Side-chain replacements in a nanobody against a RelE/StbE family toxin

The starting design was a nanobody modelled against a bacterial type II toxin-antitoxin mRNA interferase of the RelE/StbE family. Its CDR3 lay along a strand at the toxin's N-terminus, while its CDR2 rested on the neighbouring helices. All structures and binding effects here were computed, not measured, and may be mistaken.

Target sequence: MEIKFTNKAQKQYANLPHTIQKKVDKQIVFLLQDHRHPSLNAKKYSTATGDLWQARIDKSYRLYFFIENPHYIVVSVINHPK

Starting nanobody sequence: QVQLQESGGGLVQAGGSLRLSCAASGRTSSINSMGWFRQAPGKEREFVATINLLGGFTYYTDSVKGRFTISRDNAKNTVYLQMNSLKPDDTAVYYCAAITDNYVGATRASTYDYWGQGTQVTVSS

Predicted starting complex, target first:
Amino acid sequence: MEIKFTNKAQKQYANLPHTIQKKVDKQIVFLLQDHRHPSLNAKKYSTATGDLWQARIDKSYRLYFFIENPHYIVVSVINHPK
Amino acid sequence: QVQLQESGGGLVQAGGSLRLSCAASGRTSSINSMGWFRQAPGKEREFVATINLLGGFTYYTDSVKGRFTISRDNAKNTVYLQMNSLKPDDTAVYYCAAITDNYVGATRASTYDYWGQGTQVTVSS
């Protein structure tokens, strides 16, 4: 499996504070291994357009992706709304 | 168009170090990731390391973790591979490669759009 970022997700990632980027980097390593890796705390949300996956970065931040073999498509890396 | 040129290869004793460089030229602003691959005689080309130029994410094959470090100098359009604690099994032609698409942690050679000509690294026992 390989990981692609949408243009929006790429900009979001680049604009994150350095400390959050490091946490995202750690989670990317786990995602490259297995989207079911326990450290991701990944959850699936079924939508009309397909299954959206959410991985936990920390208390505040989340990483959102679709699975489109052979890719994980990261669509958002954002602060979790309340 | 992107051109890649490797340098820094050579002959080194086991336990020694080398630093490879890869200079990119052409439309370098379109490059999103760069990586290193290697090919030993009679073997397939294998992934060594990659760096995402946007966020700085790095990823390594298991056999080089802790010994090799990929780094970048975006102002010079150059990536480096610092190779420490070299072993005879590290002997290969090392290739630089680049991707223009938004991949992070890409390990397959087929994903890389541009390739250098390679530089020989020989580690003697």
């Amino acid at each position: 499996m390989e990981i692609k970022f949408t243009n929006k997700a790429q900009k979001q990632y680049a604009n994150l504070p350095h400390t959050i980027q490091k946490k995202v980097d750690k989670q990317i390593v786990f995602l490259l291994q297995d989207h079911r890796h326990p450290s991701l705390n990944a959850k699936k949300y079924s939508t009309a357009t397909g299954d959206l996956w959410q991985a936990r970065i920390d208390k505040s931040y989340r990483l959102y992706f679709f699975i489109e073999n052979p890719h994980y498509i990261v669509v958002s890396v954002i602060n979790h709304p309340k | 168009q992107v051109q890649l040129q490797e340098s820094g290869g050579g002959l080194v004793q086991a336990g020694g170090s080398l630093r490879l460089s890869c200079a990119a030229s052409g439309r370098t602003s379109s490059i999103n990731s760069m990586g290193w691959f290697r090919q030993a005689p009679g073997k397939e080309r294998e992934f060594v390391a990659t760096i995402n130029l946007l966020g700085g994410f790095t990823y390594y094959t298991d056999s080089v973790k802790g010994r090799f470090t990929i780094s970048r100098d975006n102002a010079k359009n150059t990536v480096y591979l610092q190779m420490n604690s070299l072993k005879p099994d590290d002997t290969a032609v090392y290739y630089c490669a680049a991707i223009t698409d938004n991949y992070v942690g890409a390990t397959r050679a087929s994903t890389y759009d541009y390739w250098g000509q390679g530089t020989q690294v020989t580690v003697s026992s």

Residues are numbered sequentially along each chain, not by an antibody scheme. Binder Asn102 and Val104 made backbone hydrogen bonds with target Phe5 and Ile3, and binder Phe57 and Tyr59 covered a largely hydrophobic helical patch. Each mutant was built from the best design so far, the incumbent, and compared with it. Every replacement was in the binder.

The first mutant was N102E, in CDR3. Besides its backbone pairing, Asn102 had hydrogen-bonded to target Asn7, Gln10 and the Phe5 backbone, and had packed against Gln10. The replacement was predicted to be very harmful, and no reliable binding pose emerged. An amide both donates and accepts hydrogen bonds, so the longer glutamate, which only accepts, probably could not sustain this network.

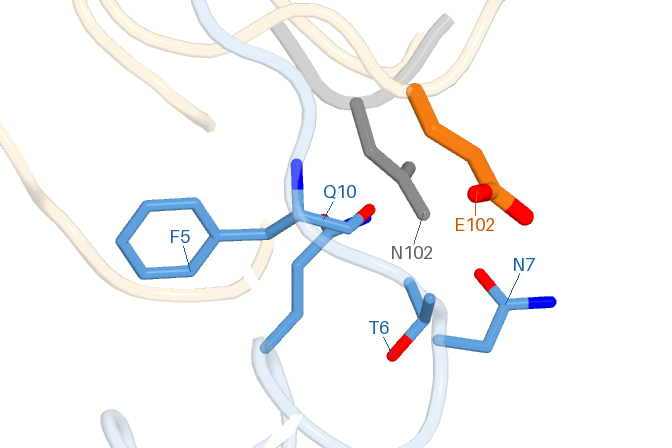
N102E beside target Phe5, Asn7 and Gln10, with the old side chain gray, the new one orange and target residues blue. Here and below, any dashes link polar atoms that lie close in one sampled model; only those that persist from model to model count as bonds in the text.

Y103R changed the adjacent CDR3 residue, whose ring lay against target Glu2, Lys4 and His71 and which hydrogen-bonded to His71. The prediction was of severe harm. The complex could not be modelled with confidence, perhaps because a flexible cation was a poor substitute for a flat ring.

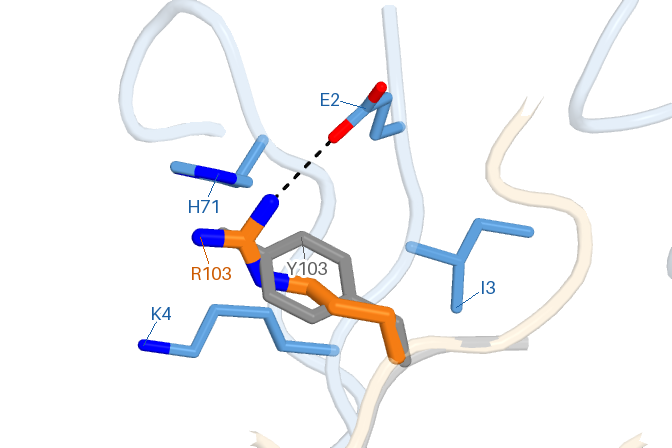
Y103R with target Glu2, Lys4 and His71.

In A106Y, a CDR3 alanine that only grazed target Glu2 became tyrosine. This was predicted to be strongly harmful, leaving no dependable pose. The old contact explained little, though the loop may have lacked room for a ring.

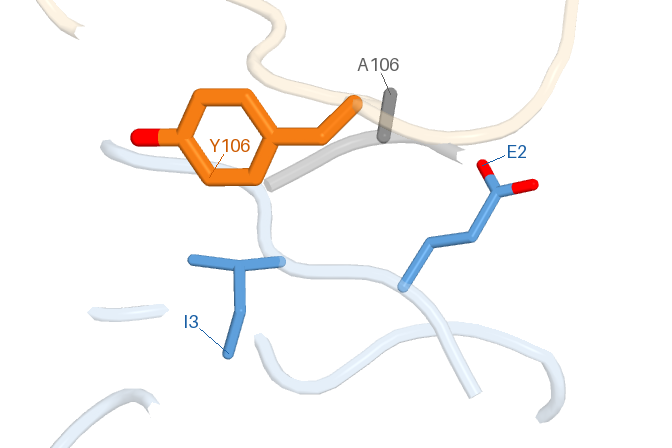
A106Y near target Glu2 and Ile3.

L54Y altered a CDR2 leucine that rested on Gln10 in a target helix. It was predicted to be helpful, and the mutant became the incumbent. Tyr54 packed on the same glutamine, plausibly offering it a broader, flatter surface.

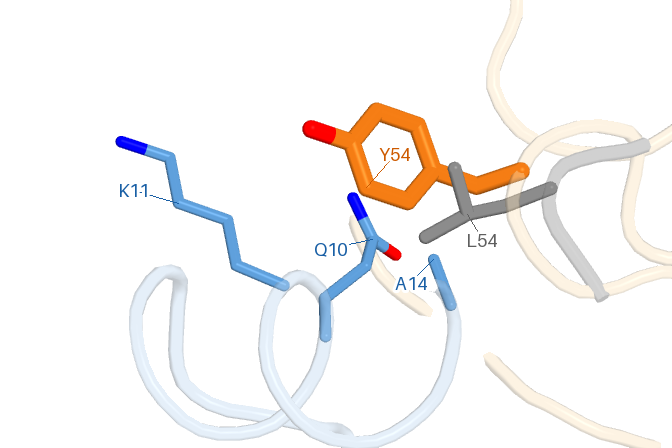
L54Y with target Gln10, Lys11 and Ala14.

Y103R was then tried on this background, again removing the tyrosine that touched target Glu2, Lys4 and His71. It too was predicted to be very harmful. Here Arg103 formed a salt bridge with Glu2, but it also pressed against the positive Lys4 and lost His71. The new ion pair apparently could not pay for that repulsion and the missing ring.

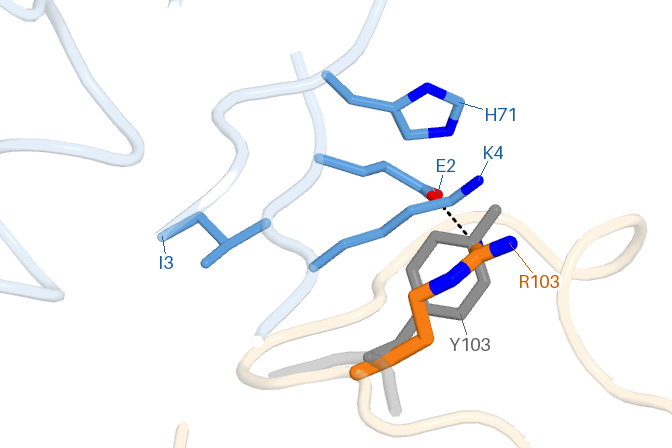
Y103R with target Glu2, Ile3, Lys4 and His71.

Next came V104W in CDR3, where valine paired with the backbone of target Ile3 and packed on Phe5 and Ile28. The prediction marked it as helpful, and it was carried forward. Trp104 kept the backbone bond and the Phe5 contact, traded Ile28 for Tyr13, and hydrogen-bonded to Gln10. The indole probably filled more of the space between strand and helix while supplying a hydrogen-bond donor.

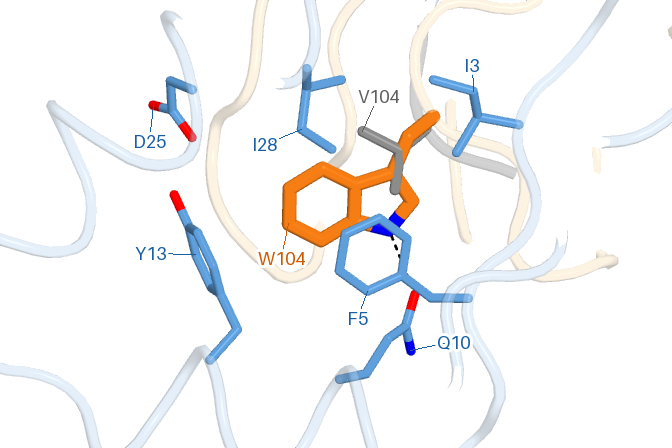
V104W among target Ile3, Phe5, Gln10, Tyr13 and Ile28.

One mutant combined Y54Q and W104Y. Binder Tyr54 now touched target Gln10 and Ala14, while Trp104 engaged Ile3, Phe5, Gln10 and Tyr13. Together the replacements were predicted to be harmful. Gln54 kept only Gln10. Tyr104 retained both hydrogen bonds and packed on Ile3, Phe5, Gln10 and Ile28, but not Tyr13. Binder Asn32 also lost its hydrogen bond to Gln10. The blame could not be assigned to either replacement alone.

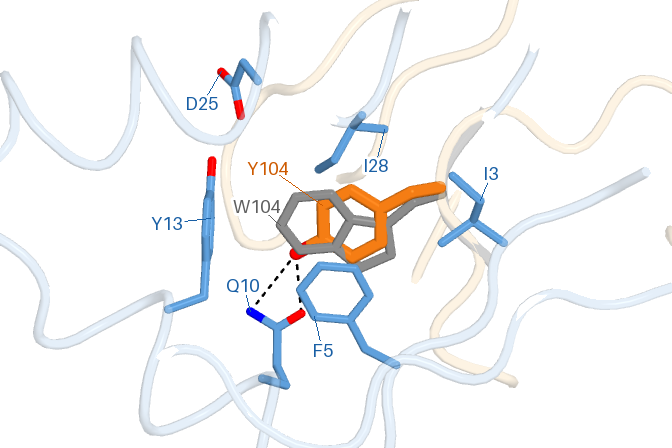
W104Y among target Phe5, Gln10, Tyr13 and Ile28.

F57L shortened the CDR2 residue that spanned target Asp25, Ile28, Val29 and Leu32. A harmful effect was predicted. Leu57 reached only Asp25 and Ile28, and although the backbone of binder Gly55 gained a hydrogen bond to target Tyr13, the lost hydrophobic coverage seemed to matter more.

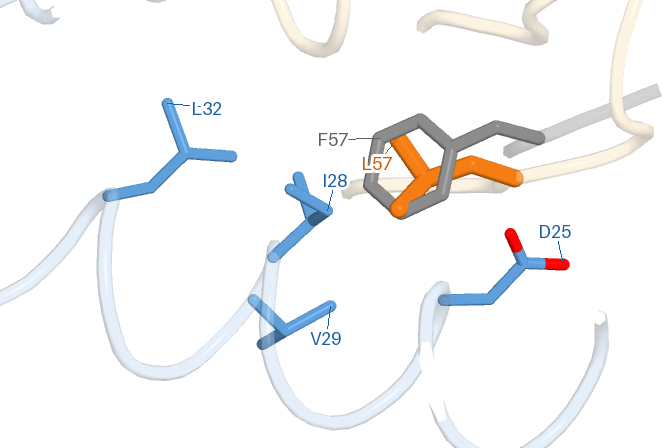
F57L against target Asp25, Ile28, Val29 and Leu32.

W104L replaced the tryptophan that packed on target Phe5 and Tyr13 and hydrogen-bonded to Gln10. The change was predicted to be highly harmful. Leu104 kept the Ile3 backbone bond and touched Phe5 and Ile28, as valine had, and binder Asn102 gained packing on Phe5. With Tyr13 and the Gln10 bond gone, hydrophobicity alone appeared unable to match the large polar ring.

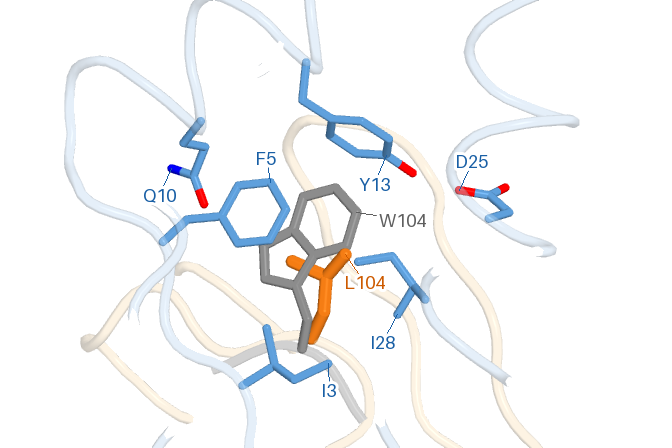
W104L among target Phe5, Gln10, Tyr13 and Ile28.

Y54F removed the hydroxyl from the binder tyrosine lying on target Gln10 and Ala14. It was predicted to be harmless but no gain, so tyrosine stayed. Phe54 still packed on Gln10, though not Ala14, suggesting that the ring mattered more than its hydroxyl.

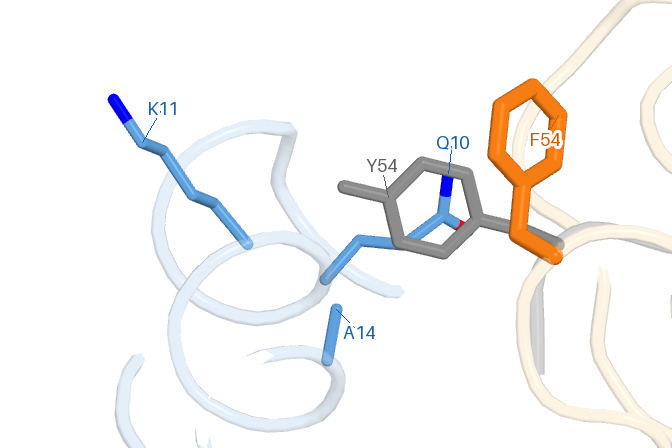
Y54F with target Gln10, Lys11 and Ala14.

With Y103W, a larger aromatic replaced the tyrosine seated on target Glu2, Lys4 and His71. Here the predicted effect was very harmful. Trp103 touched all three and Ile3 as well, but made no hydrogen bond to His71. Wider contact did not mean better fit, and the site probably depended on tyrosine's shape and hydroxyl.

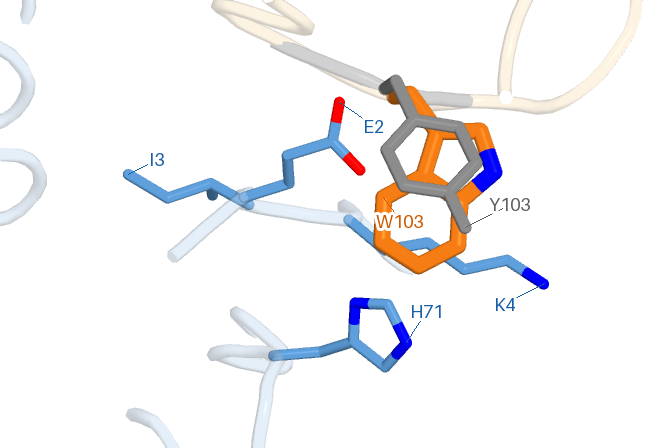
Y103W with target Glu2, Ile3, Lys4 and His71.

Y54D put an acid in place of the ring that covered target Gln10 and Ala14. It was predicted to do great harm, and the model found no convincing pose. A short, charged side chain would offer little packing surface and be costly to shield from water.

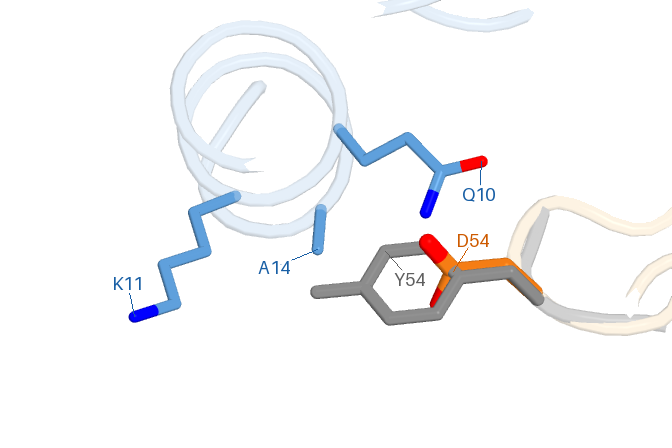
Y54D laid onto the earlier design's pose, with target Gln10, Lys11 and Ala14.

Y103D placed the same acid where tyrosine met target Glu2, Lys4 and His71. This was also predicted to be severely harmful. Asp103 packed on Lys4 but sat near the negative Glu2 and lost His71. Flanked by opposite charges, this position seemed to expose either sign to repulsion.

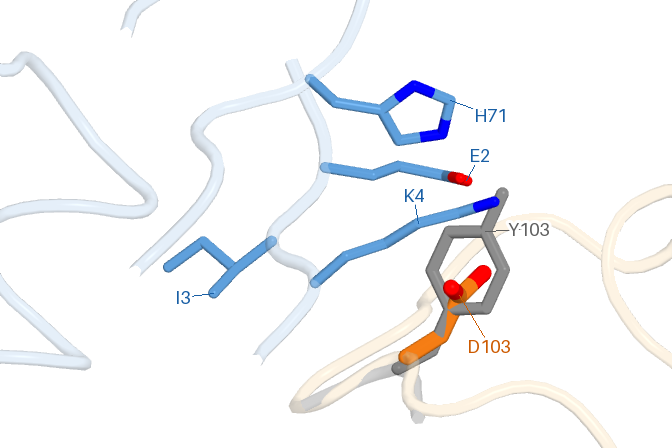
Y103D with target Glu2, Lys4 and His71.

T111R changed a CDR3 threonine that packed on target Glu2 and hydrogen-bonded to it. Predicted to be helpful, it gave the new incumbent. Arg111 formed a salt bridge with Glu2, while binder Trp104 gained packing on Gln10 and Phe57 let go of target Leu32. Unlike arginine at 103, this one reached Glu2 without crowding Lys4, which likely explained the difference.

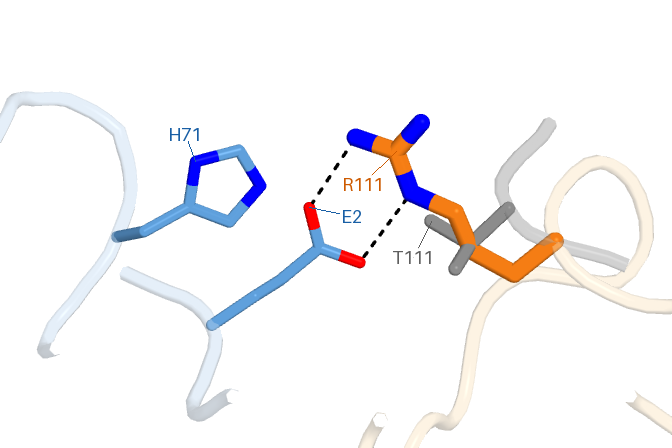
T111R with target Glu2 and His71.

D113A removed a CDR3 charge that had no lasting contact with the target. The predicted effect was harmless, essentially neutral, and the incumbent stood. Ala113 made no contact either. Binder Asp101 lost its salt bridge to target Lys4, hinting that this pair contributed little.

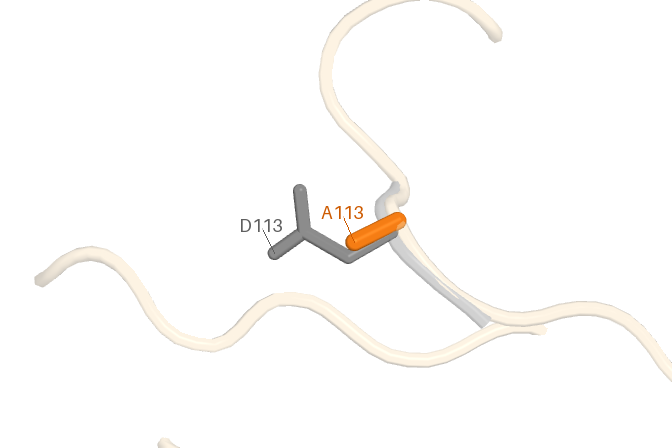
D113A, with no target residue near enough to be drawn.

Another mutant joined Y54I and G56M in CDR2 with A109P in CDR3. Tyr54 had packed on target Gln10, whereas Gly56 and Ala109 had no regular partners. The set was predicted to be helpful, and all three were kept. Ile54 only brushed Gln10 and Ala14, Met56 brushed Tyr13 and Asp25, and Pro109 stayed clear of the target. Binder Asn102 gained Phe5 packing and a Gln10 hydrogen bond, and Trp104 exchanged packing on Gln10 for Ile28. Proline may have stiffened the loop, but no replacement could be credited individually.

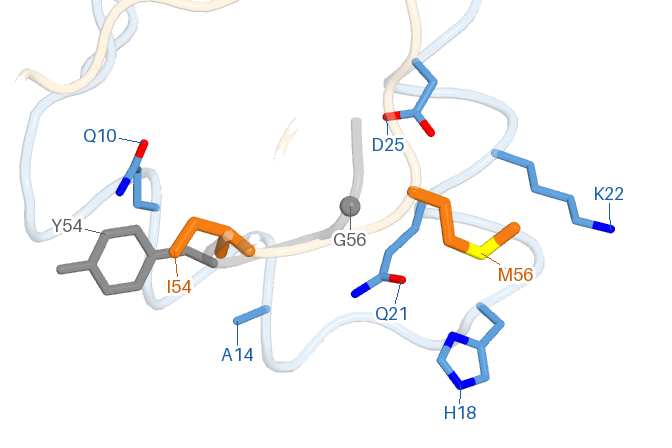
Y54I and G56M near target Gln10, Ala14, Lys22 and Asp25.

N32F, in CDR1, was paired with D113A. Binder Asn32 had hydrogen-bonded to target Gln10, and Asp113 still had no steady partner. The prediction was again helpful, and both entered the incumbent. Phe32 packed on Gln10 and Ala113 made no contact. Binder Trp104 added packing on Ile3 and Gln10, while Asn102 lost its Gln10 hydrogen bond. Since D113A alone had been neutral on an earlier background, the new ring was the likelier cause.

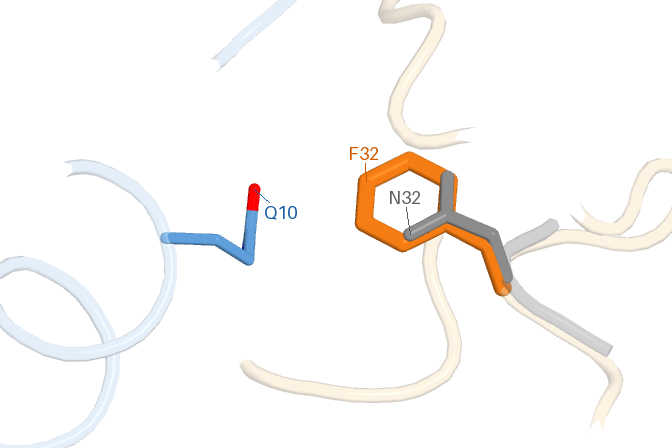
N32F beside target Gln10.

D101S replaced a CDR3 aspartate that by now hardly touched target Lys4. It was predicted to be harmless, with no real benefit, and was not adopted. Ser101 made the same faint contact, consistent with this charge being dispensable.

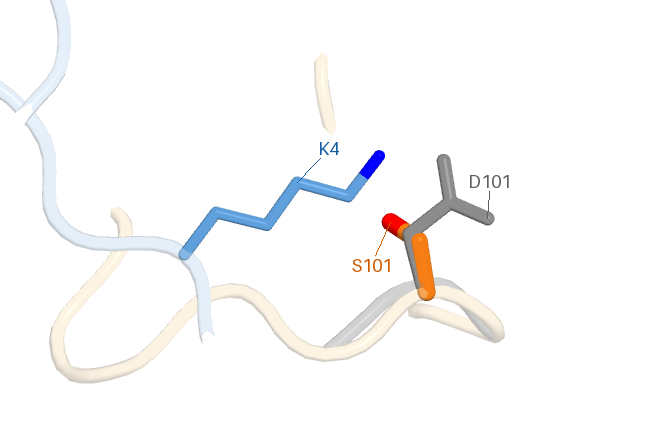
D101S beside target Lys4.

M56G, N102G and Y103I were made together. Met56 had settled against target Lys22, Asn102 engaged Phe5, Asn7 and Gln10, and Tyr103 held Glu2, Lys4 and His71. The combination was predicted to be very harmful, and no trustworthy pose remained. The effects could not be separated, but every earlier replacement at 102 or 103 had also been damaging.

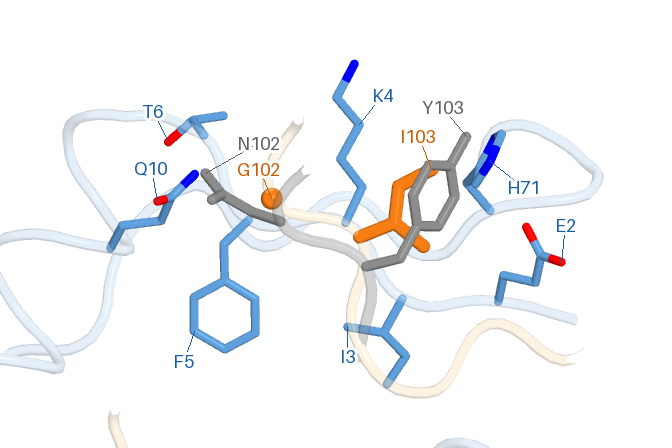
N102G and Y103I with target Glu2, Lys4, Phe5, Gln10 and His71.

The best design overall therefore carried N32F, Y54I, G56M, V104W, A109P, T111R and D113A. It was predicted to bind far better than the starting design, with a confidently modelled interface.

Final nanobody sequence: QVQLQESGGGLVQAGGSLRLSCAASGRTSSIFSMGWFRQAPGKEREFVATINLIGMFTYYTDSVKGRFTISRDNAKNTVYLQMNSLKPDDTAVYYCAAITDNYWGATRPSRYAYWGQGTQVTVSS

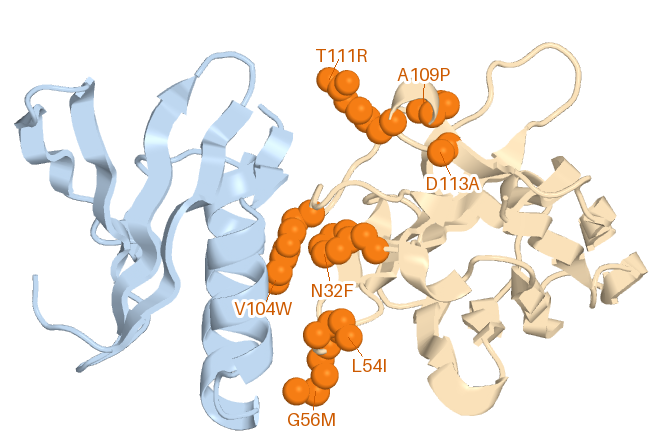
The final complex, with the target pale blue, the binder pale orange and side chains that differ from the start as orange spheres.

For this target, the predictions favored a CDR3 paired with the backbone of Ile3 and Phe5. They favored asparagine at binder position 102 for its hydrogen bonds, tyrosine at 103 against target Glu2, Lys4 and His71, and tryptophan at 104 among target Phe5, Gln10, Tyr13 and Ile28. Arginine at 111 suited target Glu2, and phenylalanine at 57, beside binder Tyr59, suited the hydrophobic helical patch. Target Gln10 appeared to welcome a ring, first from binder position 54 and later from 32, while the acids at 101 and 113 seemed optional. The predictions disfavored an acid at 54 or 102, either charge or a larger ring at 103, leucine in place of the aromatics at 57 and 104, and tyrosine's bulk at 106.